# Shaping a minibinder against a MarR regulator

The target is a MarR family winged helix-turn-helix transcriptional regulator from Pseudomonadota, possibly just one domain of it: MSQLYDQALATSGLRGTQRAILVYVRRSGSPTMGELATALVLDRTALNHNLKPLERDCLVTVTVDKSDRRSRLVRLTKRGEARLAESQAAWLEAQDLFET

The starting design is a 77-residue minibinder: MKKIKAIAKAIKKIFKDFIEFAKTLRGSKYEDPIAFLIEAFLMFEELMERGGDPKELERYFRKIKKAIKRLKRLAKK

Folding the sequences together gives this model.
């Protein structure tokens, strides 16, 4: 199962978890790192590992939450929105492969 | 209308149960399939909010159930 995901999504330039992060952030607006980890069932190390490339490529920004300085907020950039749109076809193909 | 209400109730229970199951796999090689299923649940919620076609919602619900079953089989190995 994960190999089929990796293969289909690799042509889009996003790993499956990376895409799920972008989708959740788009839907939520500006979730905290803690909310994101909880929503995707990731420990903090795994979340950071997946966020590093997204931040490096300017698909998200991570900023300090002014209302709670121990929290980090994750926001989707315009480039991140564009990358999500580009990955849509590959995601739909991966979804269809679940049926086989 | 009855099918959509039944599906909405069932998807909420299945999602809650799935999240509890996914917690047992945290840090495993199943990270990407878990993320894919969570995204599928989010897409389902979007379709329901927009008043999606009941037949398409039912088909998508069946796909989600089948994918969860497959993941559970793989993880038991």
């Amino acid at each position: 199962m994960s190999q089929l995901y990796d293969q289909a999504l690799a042509t889009s330039g996003l790993r499956g978890t990376q895409r799920a992060i972008l989708v959740y952030v788009r839907r939520s607006g500006s979730p905290t790192m803690g909310e994101l980890a909880t929503a995707l069932v990731l420990d903090r190390t795994a979340l950071n590992h997946n966020l590093k490339p997204l931040e490096r490529d300017c698909l998200v920004t991570v900023t300090v939450d002014k209302s709670d300085r121990r929290s980090r907020l994750v926001r989707l950039t315009k480039r991140g929105e564009a990358r999500l749109a580009e990955s849509q076809a590959a995601w739909l193909e991966a979804q269809d492969l679940f049926e086989t | 209308m009855k099918k959509i209400k039944a599906i909405a109730k069932a998807i909420k229970k299945i999602f809650k149960d799935f999240i509890e199951f996914a917690k047992t796999l945290r840090g495993s090689k199943y990270e990407d399939p878990i993320a894919f299923l969570i995204e599928a649940f989010l897409m389902f919620e979007e379709l329901m909010e927009r008043g999606g076609d009941p037949k398409e919602l039912e088909r998508y619900f069946r796909k989600i159930k089948k994918a969860i079953k497959r993941l559970k089989r793989l993880a038991k190995k």

The binder's second helix runs across the middle of the site, meeting the target's R15, T17, R19, Y24 and R27. Its first helix and the following loop face the target's L40 to D43, while its third helix faces the stretch from Q95 to T100, beside W91.

All structures and binding effects here come from computation, not measurement. Each mutant is compared with the reference, the best design up to that point, and mutations always name binder residues.

## The middle of helix 2

I38F puts a ring in place of an isoleucine that rests on the target's L40. The mutant's affinity is estimated to be lower than the starting design's. F38 keeps that contact and reaches the target's Y24 and A39, but the binder's R26 loses the target's V41. The ring may be bulky enough to disturb packing nearby.

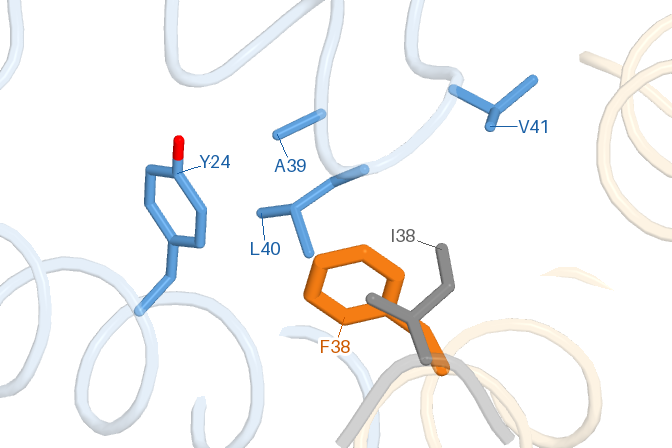
I38F beside the target's Y24, A39, L40 and V41, with the old side chain in gray, the new one in orange and target residues in blue. The close-ups each come from a single predicted structure, whose polar contacts are dashed; the discussion ignores those that don't recur across predictions.

A40M lengthens a side chain that only grazes the target's W91. The modelled complex is likely tighter, and this mutant becomes the reference. M40 lies against the target's W91 and Q95, although the binder's E31 loses a hydrogen bond to the target's T17. Long, flexible and nonpolar, methionine probably fills space that alanine leaves empty.

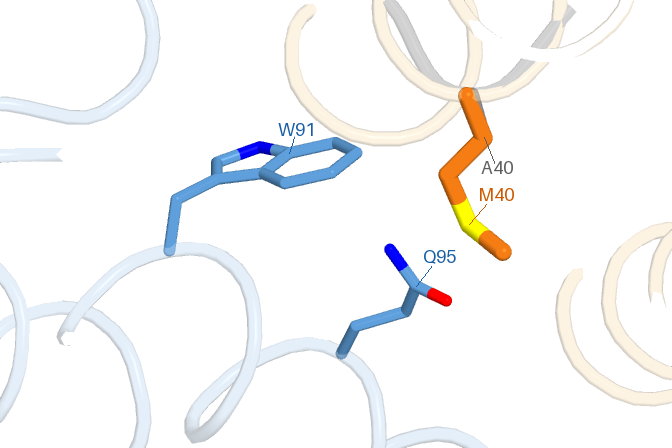
A40M with the target's W91 and Q95.

M40I/E45R changes that methionine and a glutamate paired with the target's R27. Carrying both, the predicted complex appears far less stable. I40 touches the target's W91 but not Q95, R45 finds no steady partner, and the binder's K63 loses its salt bridge to the target's D96. Shorter reach and a positive charge facing an arginine could both contribute.

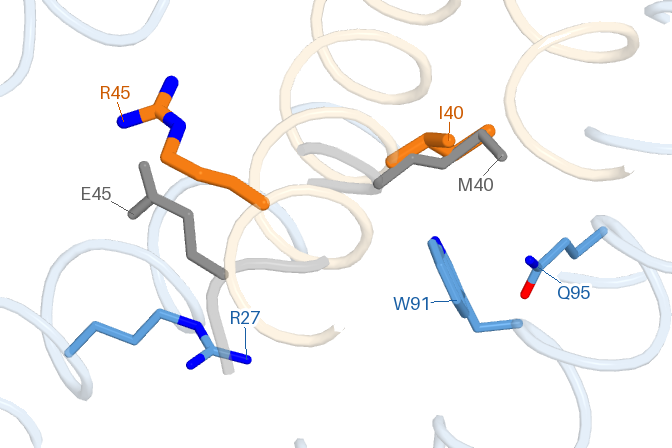
M40I/E45R with the target's R27, W91 and Q95.

## Around the target's L40 and V41

R26W/I38W replaces a loop arginine lying along the target's V41, L42 and D43, plus the isoleucine on the target's L40. Predicted binding is, tentatively, much reduced. W26 lets go of the target's V41, while W38 spreads over the target's A20, Y24, A39 and L40 and hydrogen-bonds to the A39 backbone. The added contacts don't explain the drop, though two large rings may be hard to accommodate.

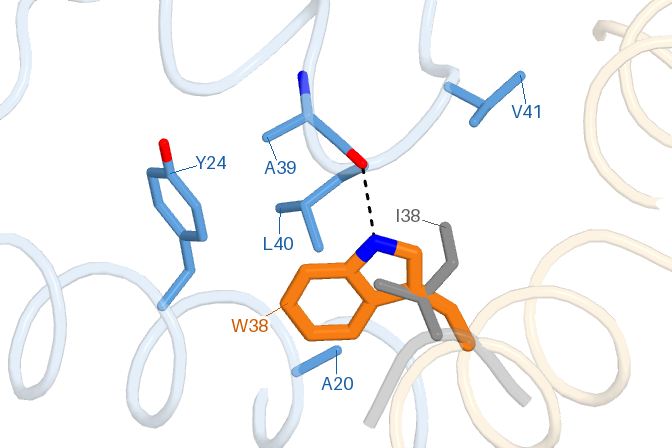
I38W with the target's A20, Y24, A39, L40 and V41.

E31K/M40P/R70F alters three positions. E31 touches the target's L42 and hydrogen-bonds to its N50, M40 covers its W91 and Q95, and R70 brushes its L97, F98 and T100. Affinity is estimated to be far below the reference's. No reliable bound arrangement emerges, so there are no new contacts to read. Proline is a natural suspect because it interrupts helical hydrogen bonding, but it is not tested alone.

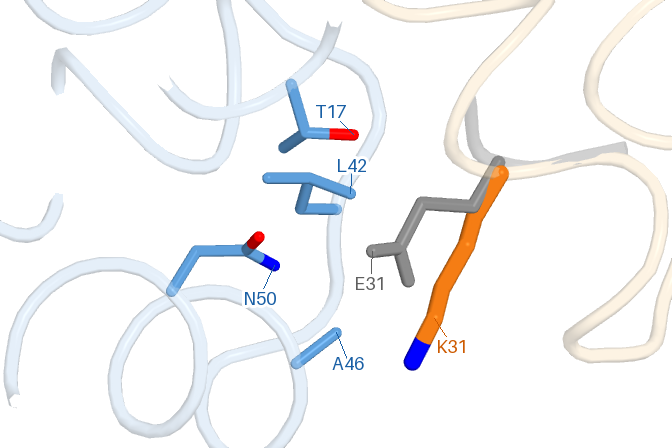
E31K with the target's T17, L42, A46 and N50.

I19R/Y60F changes an isoleucine that skims the target's V41 and a tyrosine that both contacts and hydrogen-bonds to the target's Q95. The modelled complex is likely looser. R19 gains hydrogen bonds to the backbone of the target's T38 and A39, but F60, lacking a hydroxyl, hardly meets Q95. The binder also loses contact with the target's V41 through R26 and with D96 through K63. These losses may outweigh the new bonds.

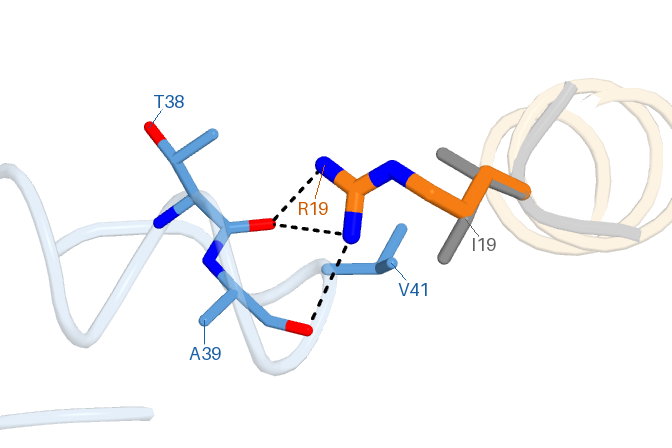
I19R with the target's T38, A39 and V41.

I38P/A67R replaces the isoleucine on the target's L40 and an alanine against the target's F98. With this pair, the complex appears far less stable in the prediction, and its arrangement is too uncertain to interpret. Proline could distort helix 2, and arginine could be too large for the alanine's place.

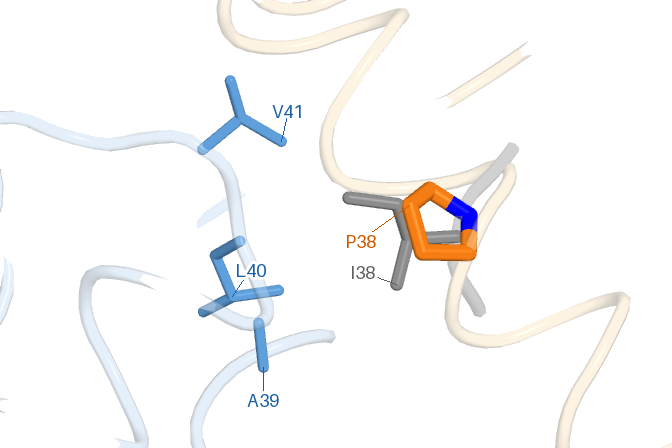
I38P, laid onto the reference's pose, with the target's A39, L40 and V41.

## Facing the target's W91 to T100

P33N/I38L/K63R changes a proline with no steady target contact, the isoleucine on the target's L40, and a lysine that pairs with the target's D96 and touches E99. Predicted binding is, tentatively, unchanged. N33 just brushes the target's F98, and L38 keeps the same partner. R63 forms salt bridges to the target's D96 and E99 and touches Q95. The swaps at 38 and 63 preserve the original chemistry, which may be why they are tolerated.

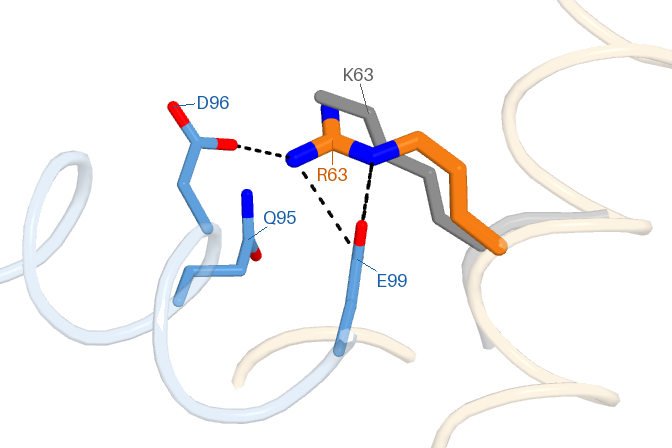
K63R with the target's Q95, D96 and E99.

A35H/F36Y/M40Q edits an alanine on the target's T17, a phenylalanine among the target's W91, A94, Q95 and F98, and the methionine beside it. Estimated affinity falls far below the reference's. H35 gains contacts, including hydrogen bonds to the target's T17 and L40 backbone, but Y36 and Q40 each retain only the target's W91. Adding polar groups to this largely nonpolar patch plausibly costs more than histidine supplies.

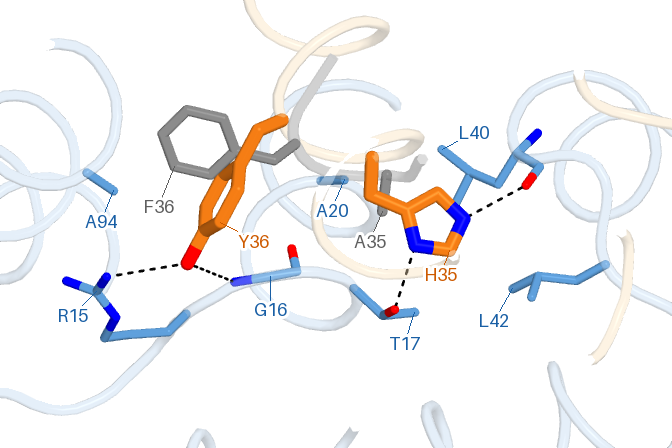
F36Y and A35H with the target's R15, G16, T17, A20, L40, L42 and A94.

K66P/R70N/L71W sits on helix 3, where K66 and R70 lightly touch the target around F98 and L71 has no steady partner. The modelled complex is likely much looser. Neither P66 nor N70 holds a contact, and W71 only grazes the target's M1. So little contact is lost that damage to the helix, perhaps from proline, seems a better explanation.

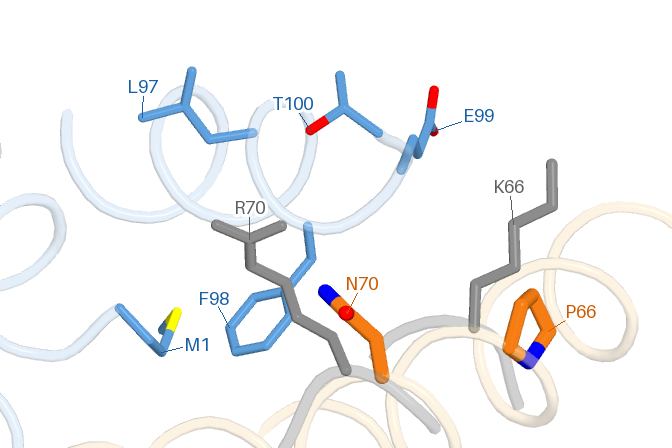
R70N and K66P with the target's M1, L97, F98, E99 and T100.

## Near the target's R19 and A20

P33N/L37I/E39Q changes two residues without steady target contacts and a glutamate that forms a salt bridge with the target's R19, hydrogen-bonds to W91 and touches V23. Carrying these, the predicted complex appears more stable, and all three enter the reference. Q39 hydrogen-bonds to the target's R19 and G16 backbone and lies against A20 and W91. N33 skims the target's S2, I37 has no steady partner, and the binder's I34 now meets the target's V41. Glutamine can donate a hydrogen bond to a backbone carbonyl, which glutamate cannot, and is cheaper to bury. That may explain the gain, but no mutant isolates it.

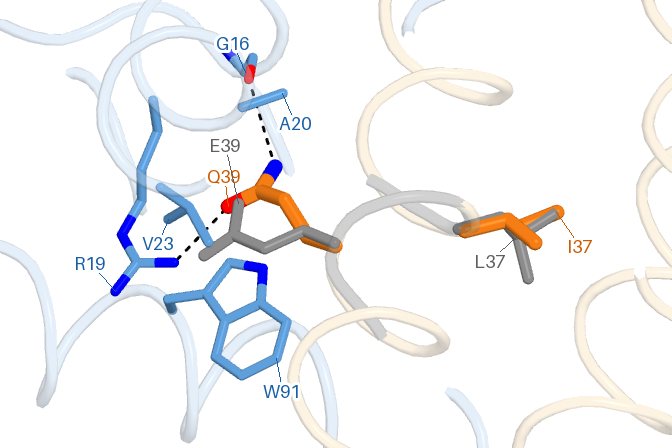
E39Q and L37I with the target's G16, R19, A20, V23 and W91.

I38W now comes alone, again replacing the isoleucine on the target's L40. Predicted binding is, tentatively, reduced. W38 adds the target's A20 and Y24 and a hydrogen bond to the A39 backbone. Meanwhile, the binder's I34 loses the target's V41, and the binder's L42 loses the target's Y24. The ring seems to win contacts at its neighbours' expense.

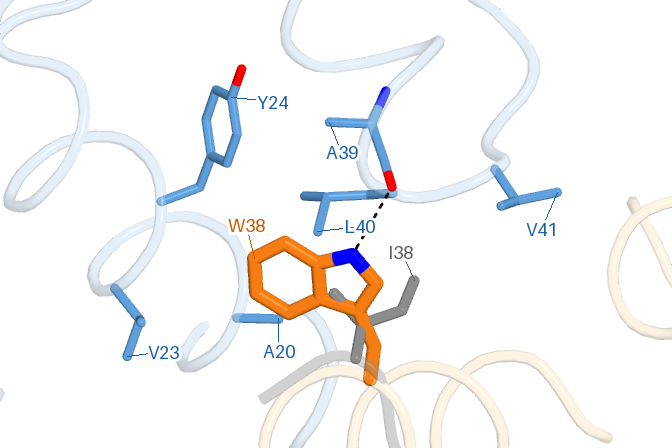
I38W with the target's A20, V23, Y24, A39, L40 and V41.

## The two flanks

I34V/Y60Q shrinks the isoleucine on the target's V41 and the tyrosine bonded to the target's Q95. Affinity is estimated to be higher, making this the new reference. V34 only brushes the target's L40, while Q60 keeps the hydrogen bond to Q95. The binder's K63 and K66 gain contacts with the target's Q95 and F98 respectively, though the binder's E31 loses its bonds to the target's T17 and N50. Smaller side chains may let helix 3 settle better, but the credit cannot be divided.

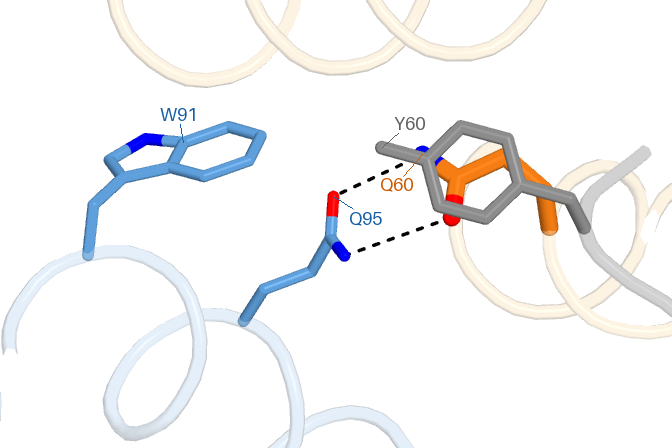
Y60Q with the target's W91 and Q95.

A35M extends the alanine resting on the target's T17. The modelled complex is likely looser. M35 also reaches the target's A20, L40 and L42, but salt bridges from the binder's D32 to the target's R15 and from K63 to the target's E99 disappear, as does R70's contact with the target's F98. Extra bulk here may shift the whole binder.

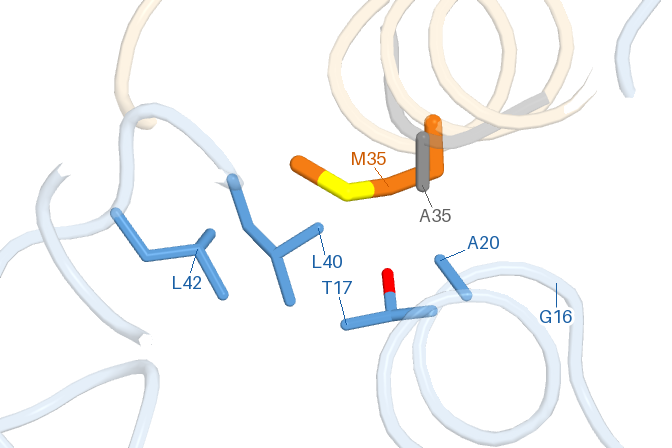
A35M with the target's G16, T17, A20, L40 and L42.

A35G/I38F trims that same alanine and enlarges the isoleucine on the target's L40. With both, the predicted complex appears as stable as the reference, which stays in place. G35 barely meets the target's G16, T17 and A20, and F38 again covers the target's Y24, A39 and L40. The binder's R59 gains a salt bridge to the target's D96, while M40 loses the target's W91. Glycine, one helical turn away, may make room for the ring, although the reference has also changed since I38F was tried alone.

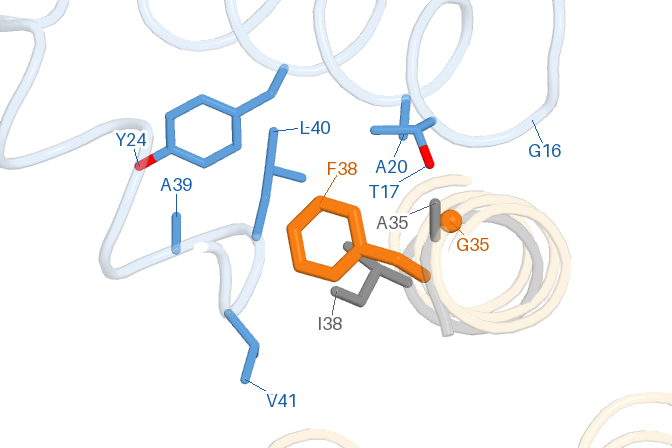
I38F and A35G with the target's G16, T17, A20, Y24, A39, L40 and V41.

## The start of helix 2

F36Y adds a hydroxyl to the ring nestled among the target's Y5, W91, A94, Q95 and F98. Predicted binding is, tentatively, weaker. Y36 loses the target's A94 and F98, as it did in the earlier triple mutant. The binder's K66 and A67 also leave the target's F98, and M43 leaves the target's L92. The pocket probably has little room for a polar tip.

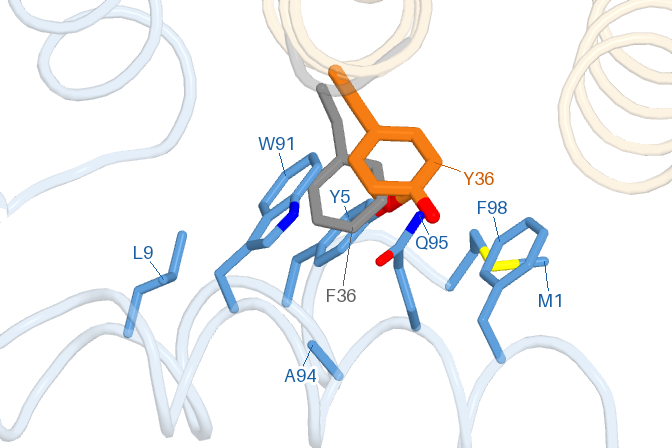
F36Y with the target's M1, Y5, L9, W91, A94, Q95 and F98.

E31L/D32K/A67E replaces a glutamate on the target's L42, an aspartate that pairs with the target's R15 and hydrogen-bonds to both the side chain and backbone of T17, and the alanine on the target's F98. Estimated affinity is far lower than the reference's. L31 and E67 keep their partners. K32 finds a salt bridge with the target's D6, but gives up the T17 bonds and puts a positive charge near R15. That reversal is a plausible cause, though a charge against the target's F98 could hurt too.

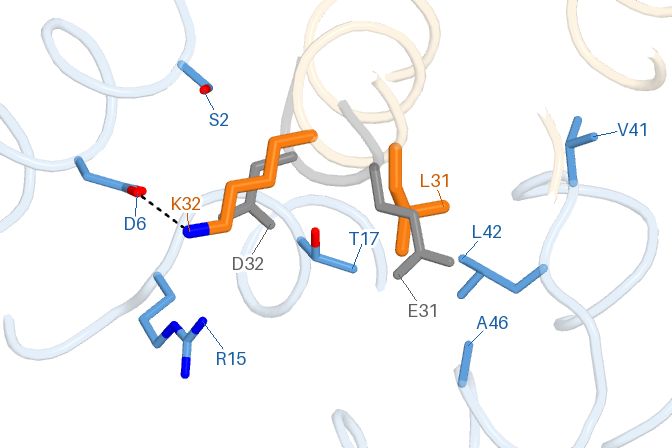
D32K and E31L with the target's S2, D6, R15, T17, V41, L42 and A46.

## What this target wants

The best design carries P33N/I34V/L37I/E39Q/A40M/Y60Q. It has a confidently modelled interface and is predicted to bind far better than the start.

Its sequence is: MKKIKAIAKAIKKIFKDFIEFAKTLRGSKYEDNVAFIIQMFLMFEELMERGGDPKELERQFRKIKKAIKRLKRLAKK

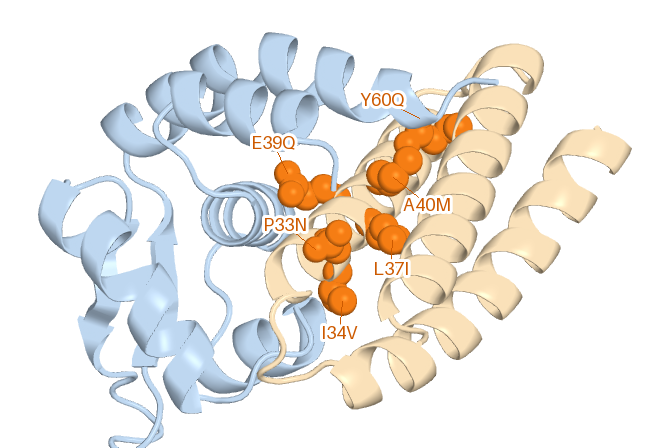
The final complex, with the target in pale blue, the binder in pale orange and side chains that differ from the start as orange spheres.

The predictions favor a nonpolar centre on helix 2, with phenylalanine at binder position 36 between the target's Y5, W91 and F98, and methionine at 40 across the target's W91 and Q95. A40M is the only gain traced to a single mutation. Nearby, they favor a small residue at 35 and a medium aliphatic one at 38.

Around that centre, the favored designs match the target's polar groups. The binder's D32 meets the target's R15 and T17, the binder's E45 and E49 meet the target's R27, and lysine or arginine at 63 meets the target's D96 and E99. Glutamines at binder positions 39 and 60 supply hydrogen bonds to the target's G16 and R19 and to its Q95, respectively, though each arrived with other mutations.

The predictions argue against tyrosine at 36, bulk at 35, and large rings at 38 unless room is made for them. On the evidence of combined mutants, they also discourage mid-helix prolines, charge reversals at 32 and 45, and charged replacements for the binder's A67. An added contact is worth judging by what the rest of the interface gives up for it.